The target is a DUF2333 family protein from Natrialbaceae, or possibly a single domain of it.

Target sequence: MHPREFPADRRTNVRDQLERVERRLGQLEQTLAAVASENGRVRVAGPCTRCERSLLLARGDTLYCPCCEYRRSL

Starting minibinder: SAEEYIEFLKEEEKRLEELIKKNGGEDEVSIDAYAIFSEGINNGVDILKKAEDDPELLELVAEKLLERFEKTFEIMVKFIEERKKKKKKKKKS

This is the structural model for those sequences.
């Protein structure tokens, strides 16, 4: 029932995990570039699902994407 | 070897942690960014361990991981140092 993972399955799982790591770090990089011009206090939140290019930022009561027009009240 | 690649990634994480404590320990966004970077390092280590017995896969993932983490590391260092400069200017004014 629980055989050892076959090499082809392991390669696929590893490649999928690598893609997720690269996506998340790329989103971080884009977010930091955008925050570099920001004054005031911000916190970093989860990924923007609207544009998928960056992470969301929280400032005061607002959650917003620094790369697109997504915005909402917290 | 996978061990050598893992050691390199953990050393980058350590150096960035030390920079955060020195320059950006009070900057919330730098702390948030470091947490995400550290999460990435932990996943990178796991990837390398999963690939350690497959030389072709190990070489592929190690190349991509090292390239990505070195880029992100450089961006993080510049960001943390720039945040420190902003805090110094604000305190002087």
């Amino acid at each position: 029932m629980h055989p050892r993972e076959f090499p082809a399955d392991r390669r696929t799982n590893v490649r999928d995990q690598l893609e997720r790591v690269e996506r998340r770090l790329g989103q971080l990089e884009q977010t930091l570039a955008a925050v570099a011009s920001e004054n005031g206090r911000v916190r970093v939140a989860g990924p923007c699902t609207r544009c998928e290019r960056s992470l969301l930022l929280a400032r005061g009561d607002t959650l917003y994407c620094p790369c697109c027009e997504y915005r909402r009240s917290l | 070897s996978a061990e050598e690649y893992i050691e390199f990634l953990k050393e980058e994480e350590k150096r960035l942690e030390e920079l955060i404590k020195k320059n950006g320990g009070e900057d919330e966004v730098s702390i948030d960014a470091y947490a995400i970077f550290s999460e990435g390092i932990n996943n990178g280590v796991d990837i390398l361990k999963k690939a350690e017995d497959d030389p072709e896969l190990l070489e592929l993932v190690a190349e991509k991981l090292l390239e990505r983490f070195e880029k992100t590391f450089e961006i993080m260092v510049k960001f943390i140092e720039e945040r420190k400069k902003k805090k110094k200017k604000k305190k002087k004014s």

Nothing here is measured in the lab: both the structures and the effects of the mutations are computational predictions.

The first design makes two mutations in the binder's second helix, E28Q and E39D, and the pair is predicted to be neutral. Q28 still rests against the target's R43 but, without a charge, cannot keep the salt bridge. D39 is one carbon shorter than the glutamate it replaces and loses its hold on target R24. Giving up both salt bridges at no apparent cost suggests that neither is essential. The starting design remains the running best.

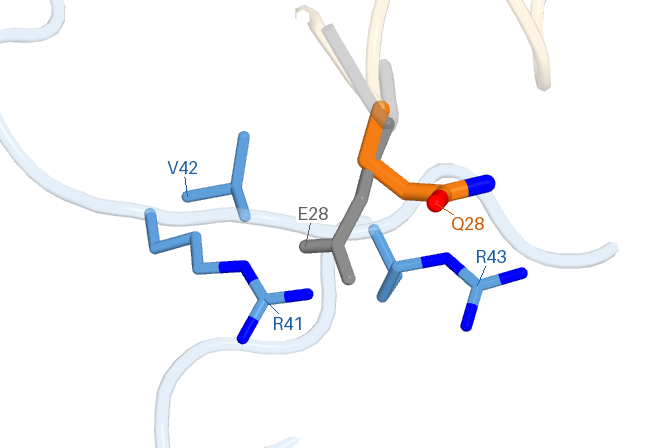
E28Q beside target residues R41, V42 and R43, with the old side chain in gray, the new one in orange and the target's residues in blue. Each close-up shows one of several predicted models, with close polar atoms joined by dashes; only those that persist from model to model count as bonds in the text.

K64H, in the binder's third helix, leaves predicted affinity about the same. The lysine lies against target L18, and the histidine keeps that contact while also reaching E22. Either a ring or a flexible chain seems able to cover this leucine. K64 stays.

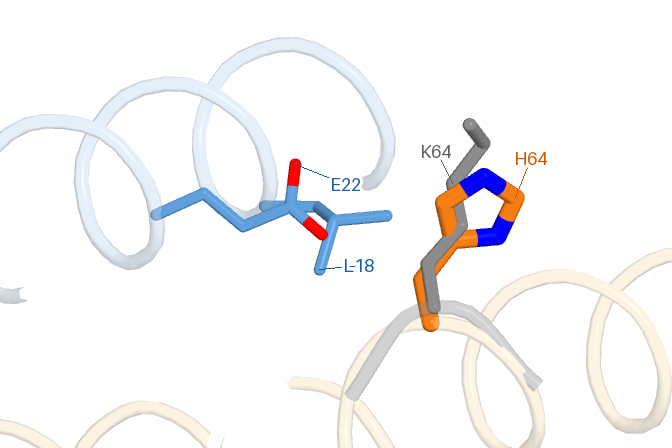
K64H with target residues L18 and E22.

One turn along that helix, R68L is predicted to be neutral. The arginine packs against target L25 and forms a salt bridge with E29, whereas the leucine touches E22 instead. Several other contacts shift, including a new salt bridge from the binder's K64 to E22. The gains may offset the losses, and the mutation is not kept.

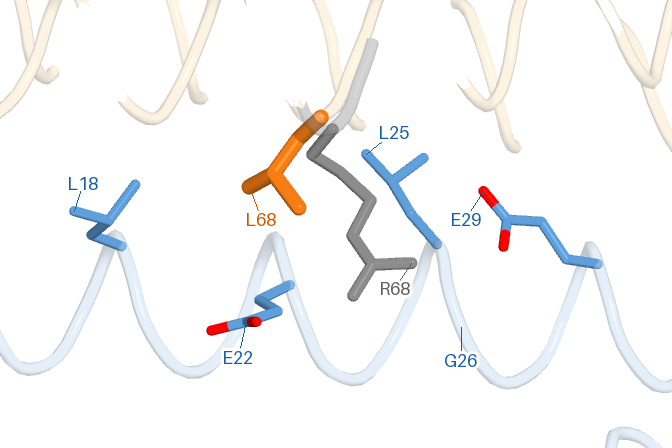
R68L among target residues L18, E22, L25, G26 and E29.

Next door, F69M neither stabilizes nor destabilizes the predicted complex. Methionine sits against target L25 just as phenylalanine does, so this spot appears to accept a large hydrophobic side chain with or without an aromatic ring. The running best is unchanged.

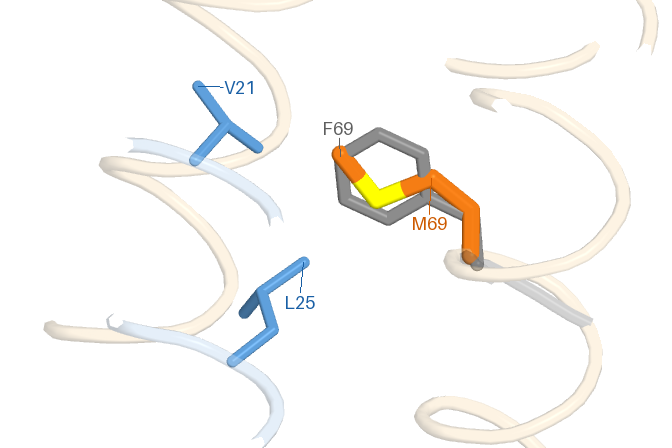
F69M with target residues V21 and L25.

With I75K and E82K together, both in the third helix, predicted affinity increases. I75 packs against the target's E29 and L32 but has no way to pair with the glutamate's charge. K75 gives up L32, stays against E29 and adds a salt bridge to it. Farther along, E82 has no consistent partner, and K82 only grazes target A36.

The new salt bridge is a plausible source of the gain, though the two mutations arrive together and neither can be credited alone. Both are carried into the new running best.

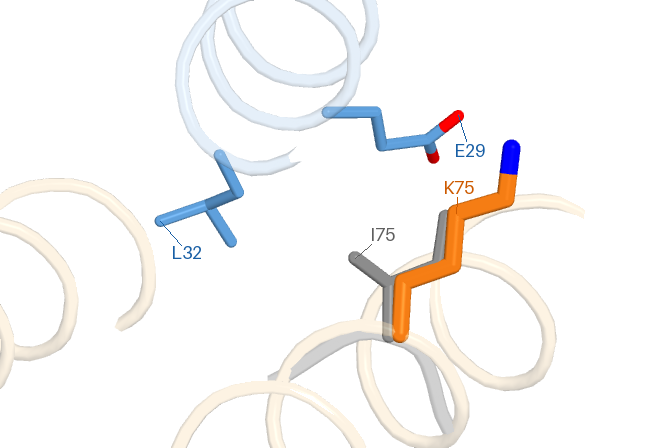
I75K with target residues E29 and L32.

On that background, V29L in the second helix is predicted to be deleterious. The valine touches target V42, and the larger leucine touches both V42 and R43. Elsewhere, the binder's R83 and K86 gain hydrogen bonds to the target's backbone, but K75 loses its salt bridge to E29. That loss may matter, although the contacts do not show why a leucine at 29 would cause it. V29 stays.

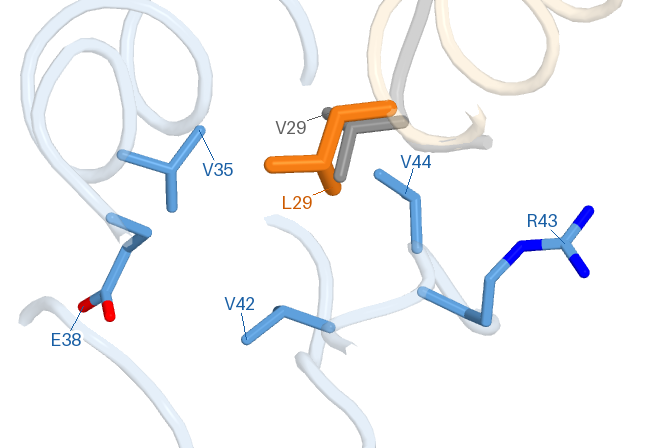
V29L among target residues V35, E38, V42, R43 and V44.

R68L returns, now alongside K75 and K82, and again predicted affinity holds steady. As before, the leucine trades the target's L25 and E29 for E22, and the binder's K64 forms a salt bridge with E22. The arginine is retained, but its own salt bridge looks dispensable on both backgrounds, perhaps because other binder residues also engage E29.

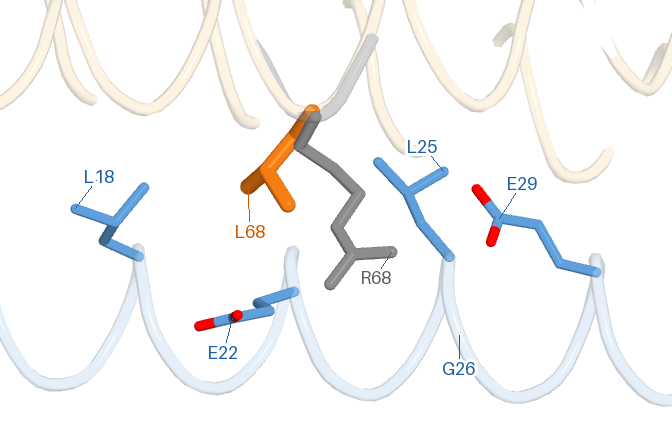
R68L in the design carrying K75 and K82, with target residues L18, E22, L25, G26 and E29.

Combining I47N in the second helix with T72H in the third is predicted to destabilize the complex severely. In the running best, I47 packs against target Q17 and L18, while T72 nestles against E29 and hydrogen bonds to it. The variant has no reliably modelled binding arrangement, so its new contacts are unknown. Asparagine could leave a polar group against a hydrophobic surface, and histidine could be too bulky for the threonine's place. Either or both may be responsible, and both are dropped.

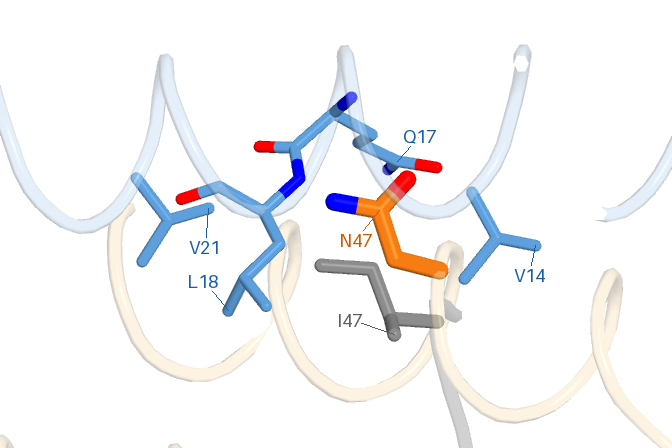
I47N, with the variant laid onto the earlier design's pose, near target residues V14, Q17, L18 and V21.

E56K reverses a charge near the start of the third helix and is predicted to be neutral. The glutamate's salt bridge with target R11 disappears, and the lysine finds no lasting partner. The binder's D54 also pairs with R11, which may explain why the loss is tolerated. The running best keeps E56.

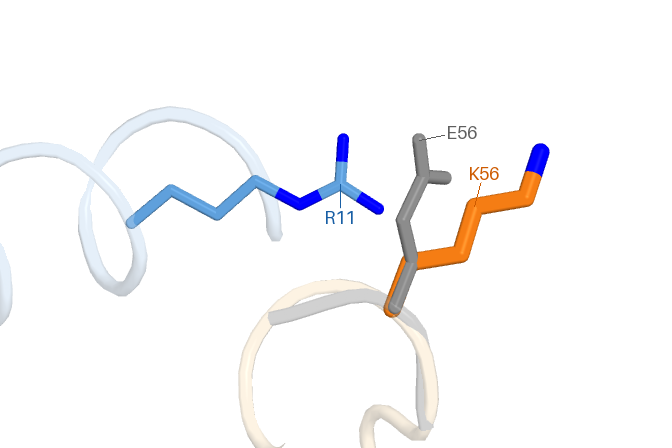
E56K beside target residue R11.

Predicted affinity decreases sharply with E28P and R68S. These remove the residues that form salt bridges with target R43 and E29, respectively, and the variant cannot be placed on the target with confidence. Lost charge alone is an unlikely explanation, since glutamine at 28 and leucine at 68 are tolerated in earlier designs. Proline lacks a backbone amide hydrogen and may distort the second helix, while serine offers little surface for packing. Their effects cannot be separated here, and neither is kept.

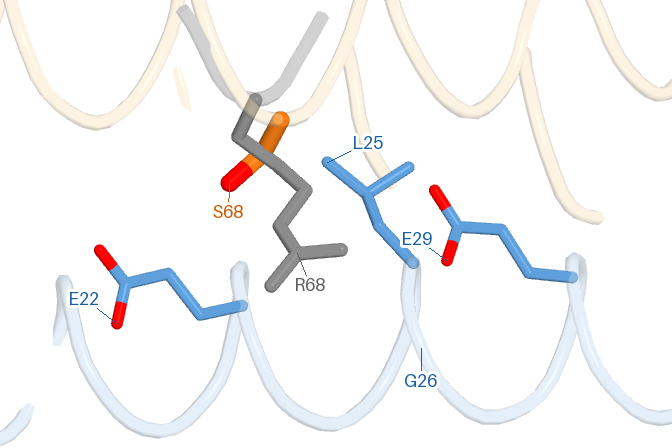
R68S with target residues E22, L25, G26 and E29.

F37L, in the second helix, makes no appreciable difference to predicted affinity. Both side chains only brush the target's L25 and L28, so the aromatic ring probably contributes little to the interface directly. The design keeps F37.

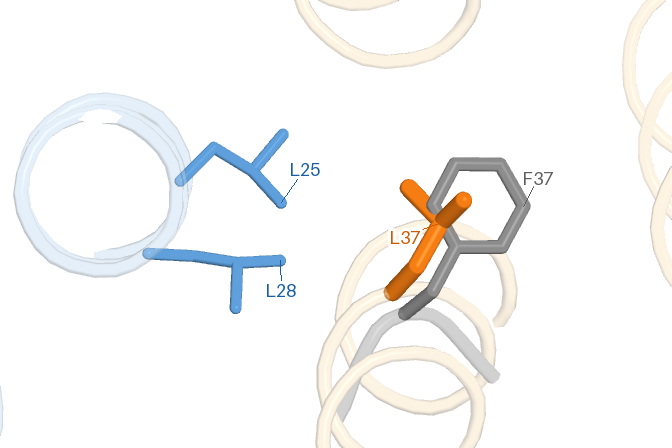
F37L near target residues L25 and L28.

A turn farther on, G40Q is predicted to stabilize the complex. Glycine has no side chain and makes only a glancing contact with target V21. Glutamine reaches across to pack against R24 and L25. Its neighbors adjust: the binder's T72 gains contact with L25, while I36 loses R24 and L28, and N43 loses V21.

The glutamine probably fills space that glycine leaves empty, and it may also steady the helix, since glycine is a poor helix former. This design becomes the running best.

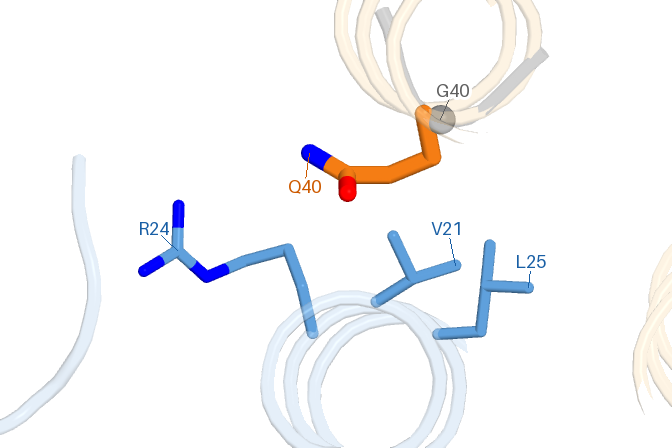
G40Q with target residues V21, R24 and L25.

With F69H, predicted affinity decreases. In the running best, F69 lies against both V21 and L25 of the target, but histidine keeps only L25. Since methionine is tolerated here on the starting background, the likely problem is putting a smaller, more polar side chain on a hydrophobic patch. A few added contacts elsewhere do not make up for it, and F69 stays.

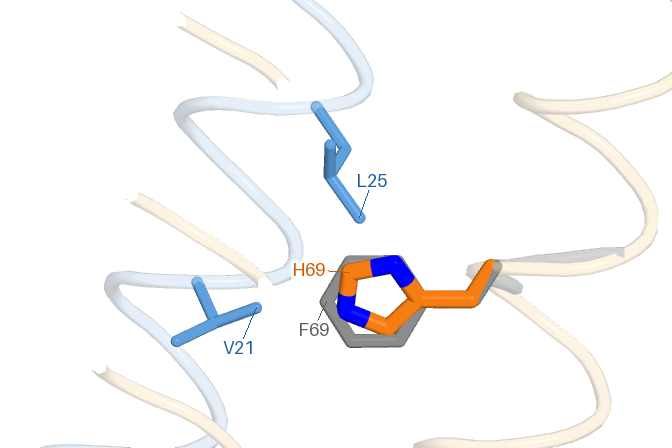
F69H with target residues V21 and L25.

V29L comes up again, this time with Q40 in place, and is predicted to be neutral. Valine and leucine both contact target V35 and V42, and the binder's F79, K82 and R83 pick up contacts around A36 and E38. The same mutation can therefore fare differently on different backgrounds. Leucine shows no advantage on either, so valine remains.

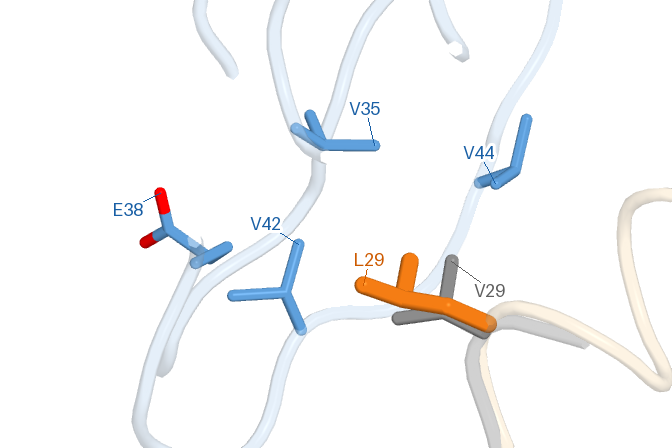
V29L in the design carrying Q40, with target residues V35, E38, V42 and V44.

Toward the far end of the third helix, K86L is predicted to be beneficial. The lysine hydrogen bonds to the backbone of target E38, whereas the leucine packs against S37, in the loop just past the target's helix. The binder's F79 and K82 also settle against A36, and I36 regains target L28. Closer packing appears to be worth more here than a hydrogen bond from a flexible side chain. L86 joins the running best.

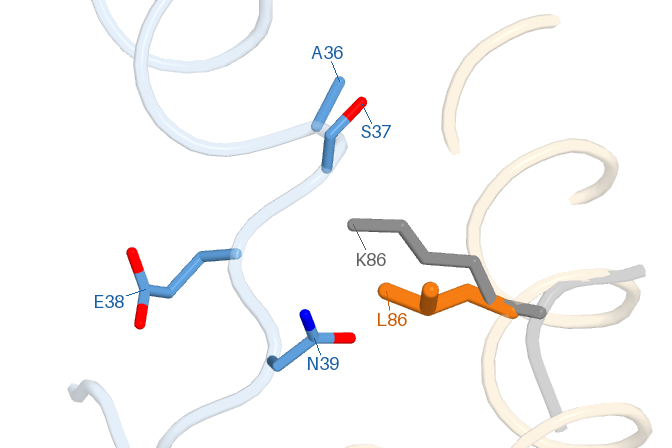
K86L with target residues A36, S37, E38 and N39.

A33S, in the second helix, leaves the predicted stability of the complex essentially unchanged. Alanine only skims target L28 and L32, and serine does the same while also grazing V44. Its hydroxyl gains no hydrogen bond to the target, and the mutation is not carried forward.

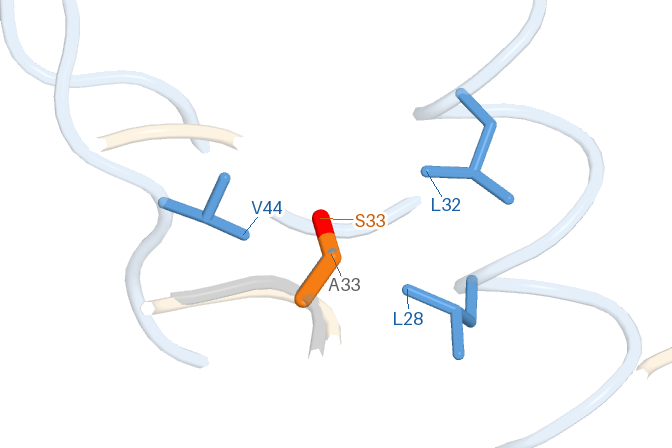
A33S near target residues L28, L32 and V44.

The best design overall carries G40Q, I75K, E82K and K86L. Its interface is modelled with confidence, and its predicted affinity is much higher than that of the starting design.

Final sequence: SAEEYIEFLKEEEKRLEELIKKNGGEDEVSIDAYAIFSEQINNGVDILKKAEDDPELLELVAEKLLERFEKTFEKMVKFIEKRKKLKKKKKKS

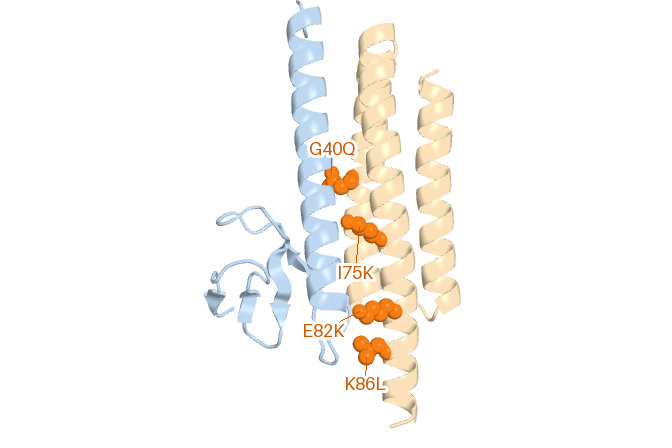
The whole final complex, with the target in pale blue, the binder in pale orange and the side chains that differ from the start as orange spheres.

Against this target, the predictions favor hydrophobic coverage along one face of its helix. The binder's I47, L57, V61 and L65 cover the stretch around target V14 and L18, F69 covers V21 and L25, and M76 and F79 cover L32 through A36. Many of these are never varied, so their role is inferred from contacts. Among the positions that are varied, 69 favors a large nonpolar side chain, 40 does better with a glutamine that reaches R24 and L25, and 86 does better with a leucine against S37.

Polar contacts complete the modelled interface. Target E29 is met by the binder's R68, K71, T72 and K75, with the lysine at 75 favored in combination with K82. The acidic E28 and D32 meet target R43, and D54 and E56 meet R11. The salt bridges from binder positions 28, 39, 56 and 68 can be given up with little predicted cost. The predictions argue against histidine at 69, against leucine in place of V29, which is neutral at best, and most strongly against the pairs I47N with T72H and E28P with R68S.